# Fitting a nanobody to a PqqD family protein

A surface that mixes greasy and charged side chains poses an awkward problem: a binder must cover the hydrocarbon without leaving polar groups stripped of water and unpaired. This site, on a PqqD family protein from Mycoplasmatota, had that character, with aromatic and aliphatic residues lying among lysines and aspartates on helices and a connecting loop. All structures and affinity comparisons here were computed, and none was checked by experiment.

Target sequence: MKIKSDYVIKSIGEDIVVVPVKDEAVRFNGIISLNKTGQFLFKTLQNYDLEEGDLLKIVLDTYDVDEARAKKDIHTFIKKCQKHGLFN

Starting nanobody: QVQLVESGGGLVQAGGSLRLSCAASGATSSLKDITWFRQAPGKEREFVAAVLLRFNRATYLPSVKGRFTISRDNAKNTVYLQMSSLKPEDTAVYYCGGSRGVFGTEESGIDYWGQGTQVTVSS

Backbone model:
Amino acid sequence: MKIKSDYVIKSIGEDIVVVPVKDEAVRFNGIISLNKTGQFLFKTLQNYDLEEGDLLKIVLDTYDVDEARAKKDIHTFIKKCQKHGLFN
Amino acid sequence: QVQLVESGGGLVQAGGSLRLSCAASGATSSLKDITWFRQAPGKEREFVAAVLLRFNRATYLPSVKGRFTISRDNAKNTVYLQMSSLKPEDTAVYYCGGSRGVFGTEESGIDYWGQGTQVTVSS
Repeated sequence: MKIKSDYVIKSIGEDIVVVPVKDEAVRFNGIISLNKTGQFLFKTLQNYDLEEGDLLKIVLDTYDVDEARAKKDIHTFIKKCQKHGLFN
Repeated sequence: QVQLVESGGGLVQAGGSLRLSCAASGATSSLKDITWFRQAPGKEREFVAAVLLRFNRATYLPSVKGRFTISRDNAKNTVYLQMSSLKPEDTAVYYCGGSRGVFGTEESGIDYWGQGTQVTVSS
């Protein structure tokens, strides 16, 4: 899984959102609001092609979080990205 | 604290090959990725390639993909950039950078920089 380079993270007020840049933006629809974990996962997958298990390892190496919670959060994030067509 | 030292630059004919080295020392366990950037005269520094150290997973600038390859020697804490099929437009100072995050494609995400090594490709 890798996120297309045609999307960026922007701060809008206190929110962090994913927005399209370039000519790929056919419809701008307030796409995805991200928390801190979501921002980390987005940037990681924009740089590297990784699988869900790889992401879990990186999250557990970087943050002091419960493994079961991390698995659930990563799975939810991936489903959002699939739904919105963010993966290459 | 991490120190990065590039080496292996030089003058090479177009179509030739060169291997750059990025030797890391100090608190290297804090690094998540190592990234190569380059800067041609009068241009901004641009991303070339990066490796995510935990999985040895690499990503490349599209124009160098298939010509450049990152590899590693973990015993020496050294990352290599094998450059092949070199073109005059590859002429630049090449820098390695280290990041404590996984933001290696962005200059602002680099926590530690090397001094750079000159690569010159003659036609």

Numbering is sequential along each chain and follows no antibody scheme. Initially, the nanobody's CDR2 lay against target L50 and the helical stretch from D54 to D61, while CDR3 covered target F40 through N47. Each mutant was built on the baseline, the best design up to that point, and compared with it.

## F103W

Predicted affinity was essentially unchanged by F103W in CDR3. The phenylalanine had packed against target F40 and K43, whereas the larger indole kept K43 and exchanged F40 for Q39. Binder L52 also reached target I58. The extra ring area apparently shifted the contact without improving it, and F103 stayed.

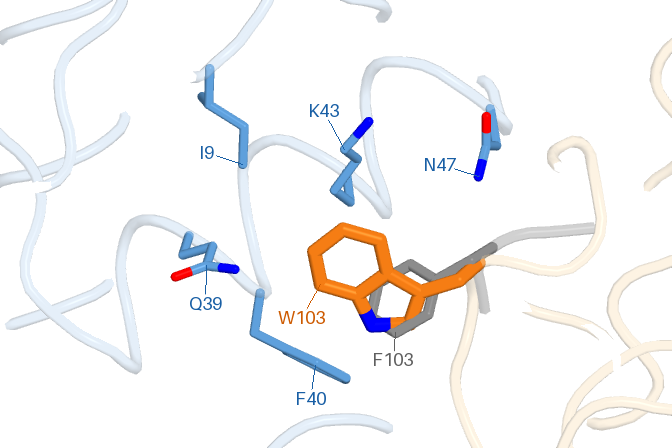
F103W near target Q39, F40 and K43, with the old side chain gray, the new one orange and target residues blue. Dashes in these pictures mark polar contacts in a single prediction; a bond that most other predictions lack is treated as absent in the text.

## T59S

T59S, in CDR2, also left predicted affinity about where it was. Serine kept the hydrogen bond to the target's N47 backbone and the packing on Y48, but gave up threonine's hydrogen bond to K2 and its packing on N47. Those contacts seemed to count for little. The baseline kept threonine.

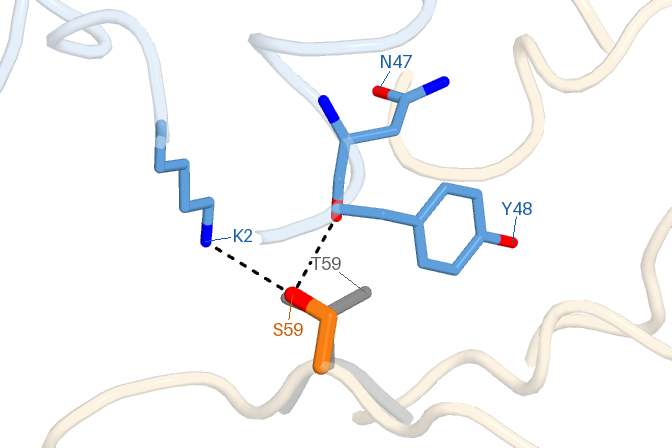
T59S with target K2, N47 and Y48.

## L52V and F103H

Together, L52V and F103H lowered predicted affinity. Binder L52 had rested on target Y48 and L50, and F103 on F40 and K43, but the mutant could not be placed reliably. A shorter side chain and a more polar ring could each have weakened a hydrophobic contact, and their effects could not be separated. Both were dropped.

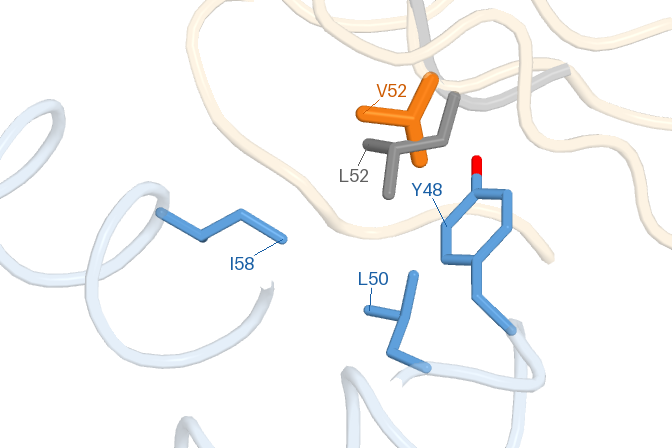
L52V with target Y48, L50 and I58.

## L52I and G104L

Predicted affinity was lower for L52I with G104L, again without a trustworthy model of the complex. Isoleucine moved a branch nearer the backbone at the position facing target Y48 and L50, while leucine added bulk where a CDR3 glycine had only grazed target N47. Either might have disturbed the fit, and neither was kept.

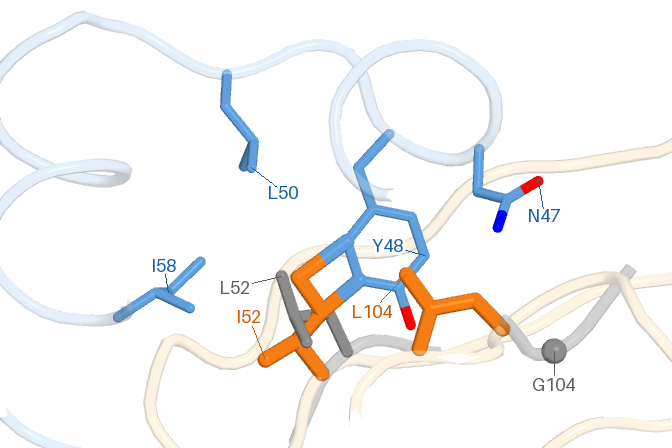
L52I and G104L with target N47, Y48, L50 and I58.

## F55L

With F55L in CDR2, predicted affinity was higher. Leucine touched the same target residues as phenylalanine: L50, D54, K57 and I58. Around it, binder L52 gained target I58 and V102 gained Y48, although R54 no longer packed on K57. The smaller, more flexible side chain may have let its neighbours settle closer. This mutant became the baseline.

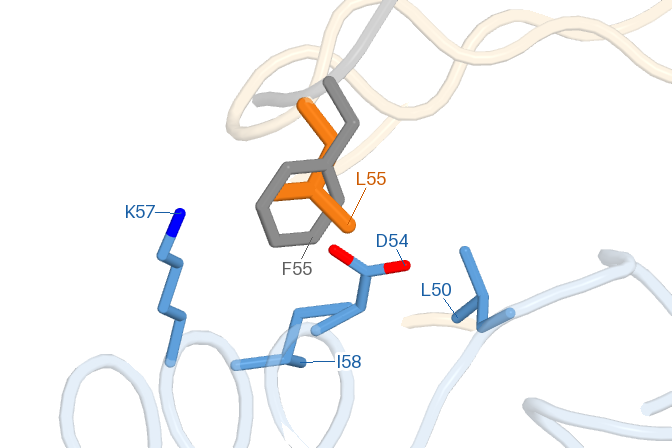
F55L among target L50, D54, K57 and I58.

## V102P

V102P raised predicted affinity further and was carried forward. Proline preserved valine's packing on target F40, T44 and Y48, while a backbone hydrogen bond to N47 disappeared. Elsewhere, binder K32 formed a salt bridge with target D61, D33 packed on Y48 and F103 reached T44, though L55 and R57 lost their packing on L50. Proline restricts the backbone, so it plausibly held CDR3 in a shape that seated the whole nanobody better.

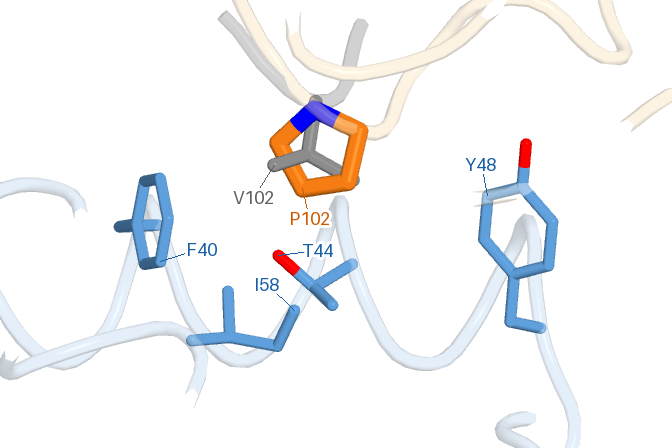
V102P against target F40, T44 and Y48.

## F103Y

The F103Y mutant had lower predicted affinity. Tyrosine still lay on target F40 and K43 but lost T44, and the salt bridge from binder K32 to target D61 also went. Since tryptophan had been tolerated on an earlier baseline, size alone was an unlikely cause. The added hydroxyl may have been poorly accommodated, and phenylalanine remained.

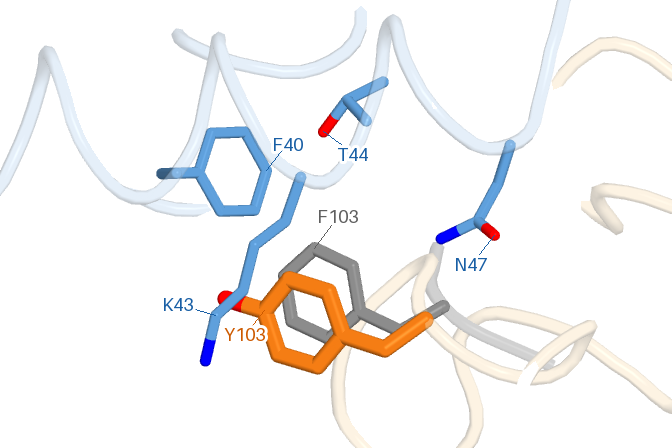
F103Y with target F40, K43 and T44.

## L55H

Predicted affinity was much lower with L55H. Leucine had packed on target D54, K57 and I58, and no dependable binding geometry emerged for histidine. Despite the nearby charges, both phenylalanine and leucine had fitted here, suggesting that this position needed nonpolar surface against I58 and the hydrocarbon parts of its neighbours. L55 was retained.

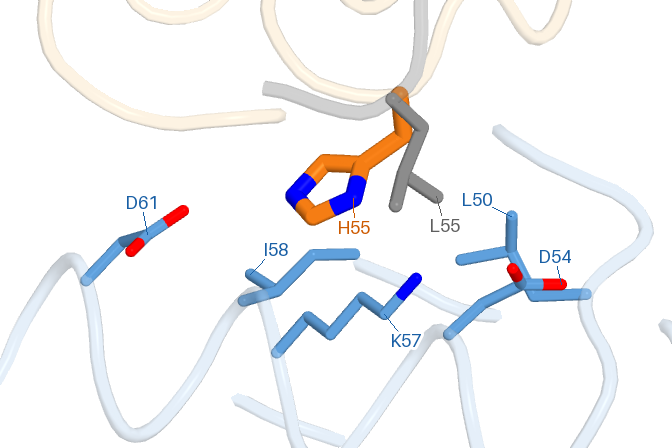
L55H with target D54, K57 and I58.

## G104A

G104A gave lower predicted affinity. By now the glycine backbone was hydrogen-bonded to target N47, whereas alanine made no consistent contact. Binder D33 lost both its hydrogen bond and its packing with target Y48, and L52 lost L50. New contacts from binder L55 and R57 to the target loop evidently did not compensate. Even a methyl group may have distorted CDR3, and glycine stayed.

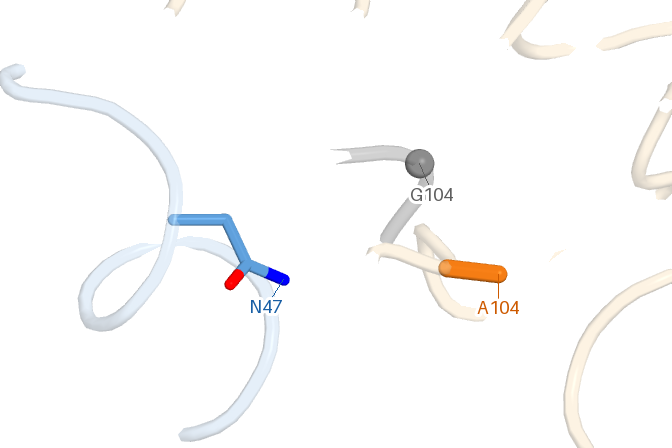
G104A beside target N47.

## A50V

A50V, in CDR2, caused a large drop in predicted affinity. Valine packed on target Y48, which alanine had only brushed, and two hydrogen bonds involving backbone groups appeared elsewhere. However, binder D33 lost its packing on Y48, L55 lost target K57, and the K32 salt bridge broke. The extra bulk probably wedged the partners out of register, and the substitution was discarded.

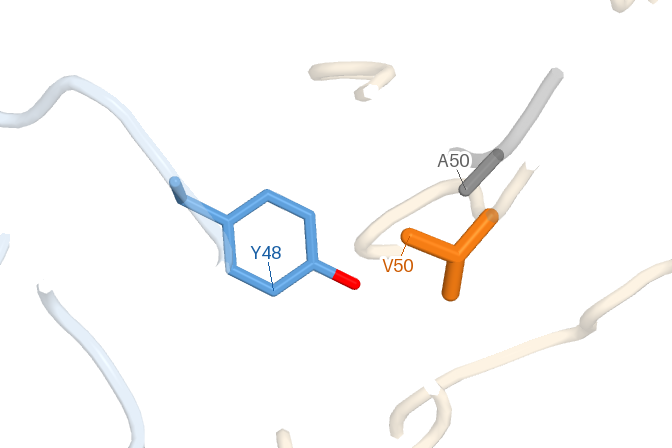
A50V beside target Y48.

## R54L and A58T

Predicted affinity was higher when R54L and A58T were combined in CDR2. Arginine had packed and formed a salt bridge with target D61. Leucine gave up the charge pairing but packed across K57, I58 and D61, leaving binder K32 to pair with the aspartate. Binder R57 regained contacts with target D49 and L50, while L52 lost I58.

Position 58 of the binder had no persistent target contact before or after. Broader packing by leucine was therefore the more visible explanation, but an indirect effect of threonine could not be excluded. Both entered the baseline.

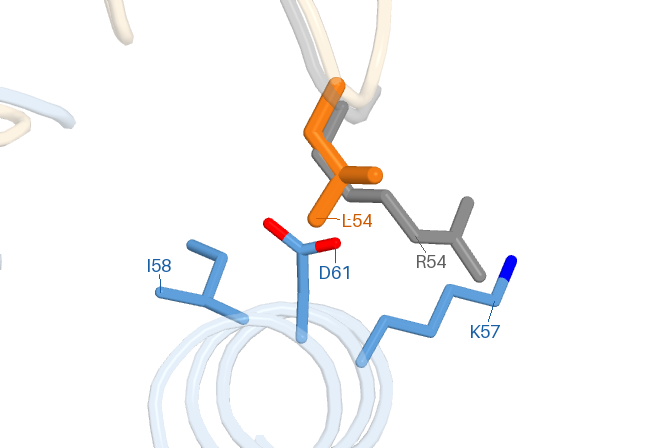
R54L against target K57, I58 and D61.

## P102L

Replacing proline in P102L lowered predicted affinity. Leucine kept target F40, reached I58 and made a backbone hydrogen bond to N47, but lost T44 and Y48. Binder D33 and A50 also stopped packing on Y48, and L52 left L50. Like valine, leucine lacked proline's backbone restraint, and its longer reach may have shifted the loop. Proline was kept.

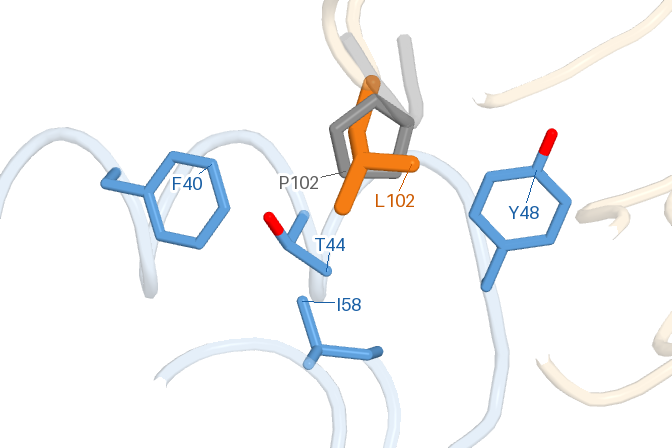
P102L with target F40, T44, Y48 and I58.

## K32S

Predicted affinity fell sharply with K32S in CDR1. Lysine had supplied the remaining salt bridge to target D61, and the short, neutral serine found no stable partner. Packing of binder D33 and A50 on target Y48, and of F103 on T44, also vanished. The charge pair seemed to help position the wider interface, and K32 stayed.

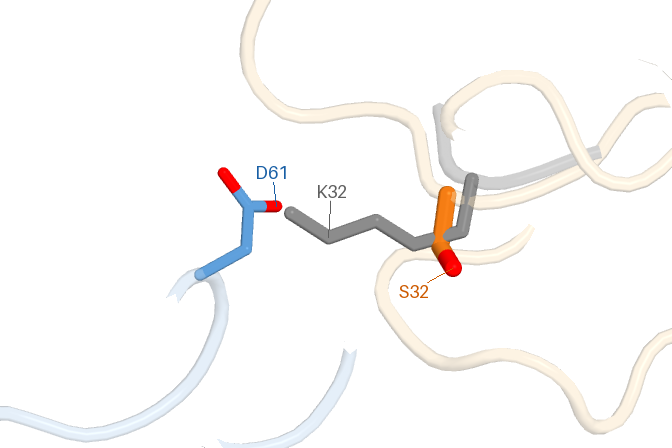
K32S with target D61.

## G104A with L54 and T58 present

On this newer baseline, G104A again lowered predicted affinity. The backbone hydrogen bond to target N47 gave way to a glancing contact. Binder D33 and T105 lost their packing on Y48 and R57 lost its bond to the D49 backbone, although L52 regained I58. The repeated result supported a need for glycine's small size or backbone freedom, and alanine was set aside.

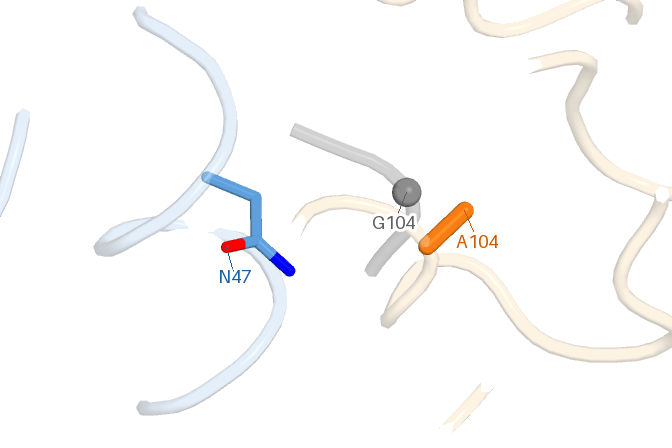
G104A next to target N47.

## T105E and E106D

The CDR3 pair T105E and E106D had lower predicted affinity. Glutamate gained a salt bridge to target K2 and kept the backbone bond and packing with N47, but lost threonine's side-chain hydrogen bond to N47 and its packing on Y48. Position 106 only skimmed N47 in either form, and binder F103 lost target T44. An exposed salt bridge may have been a poor trade for that close fit, although E106D could also have contributed. Neither was adopted.

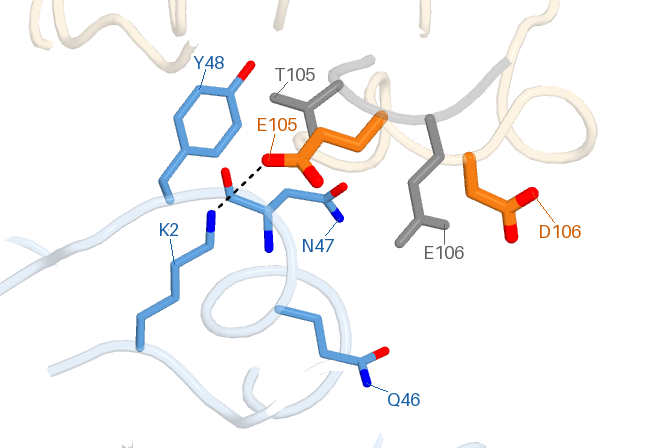
T105E and E106D with target K2, N47 and Y48.

## D33E and L54Y

Predicted affinity was far lower for D33E with L54Y. Glutamate kept aspartate's hydrogen bond and packing with target Y48, while tyrosine kept K57 and D61 but missed I58. Binder A50 and P102 lost Y48, and L52 lost L50. Either larger side chain could have displaced these neighbours, so the baseline stood.

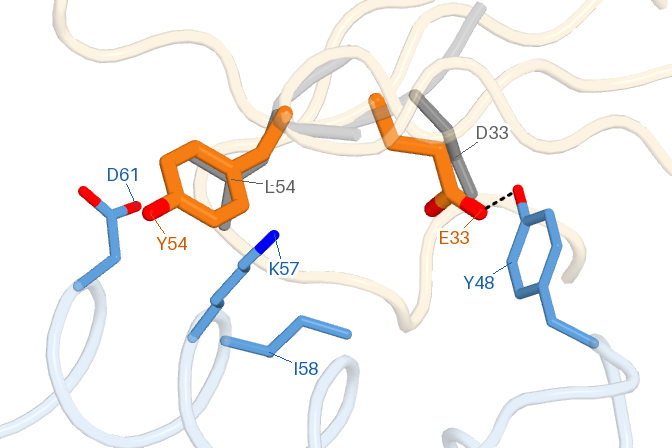
D33E and L54Y with target Y48, K57, I58 and D61.

## What this target wants

The best design carried R54L, F55L, A58T and V102P. Its predicted affinity was far higher than that of the starting nanobody, and its interface was modelled with confidence.

Final nanobody: QVQLVESGGGLVQAGGSLRLSCAASGATSSLKDITWFRQAPGKEREFVAAVLLLLNRTTYLPSVKGRFTISRDNAKNTVYLQMSSLKPEDTAVYYCGGSRGPFGTEESGIDYWGQGTQVTVSS

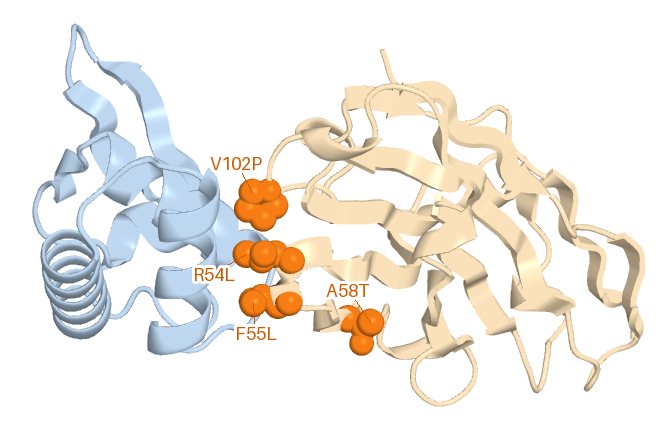
The final complex, with the target pale blue, the binder pale orange and side chains that differ from the start as orange spheres.

The predictions favored a close fit around target Y48, provided by binder D33, A50, L52, T59, P102 and T105, with alanine preferred to valine at 50. Against the helix bearing K57 and I58, they favored leucine at binder 55 and probably at 54, the latter tested only alongside other substitutions. Charges flanked this packing, with binder K32 paired to target D61 and binder R57 to D54, though only the lysine was probed.

In CDR3, the preferred arrangement was proline at 102 and phenylalanine at 103 over target F40 and T44, followed by glycine at 104 and threonine at 105, both hydrogen-bonded to N47. The predictions argued against histidine at 55, tyrosine at 103, added bulk at 50 or 104, and loss of K32. A new hydrogen bond or salt bridge was not enough when it came at the expense of packing around target Y48.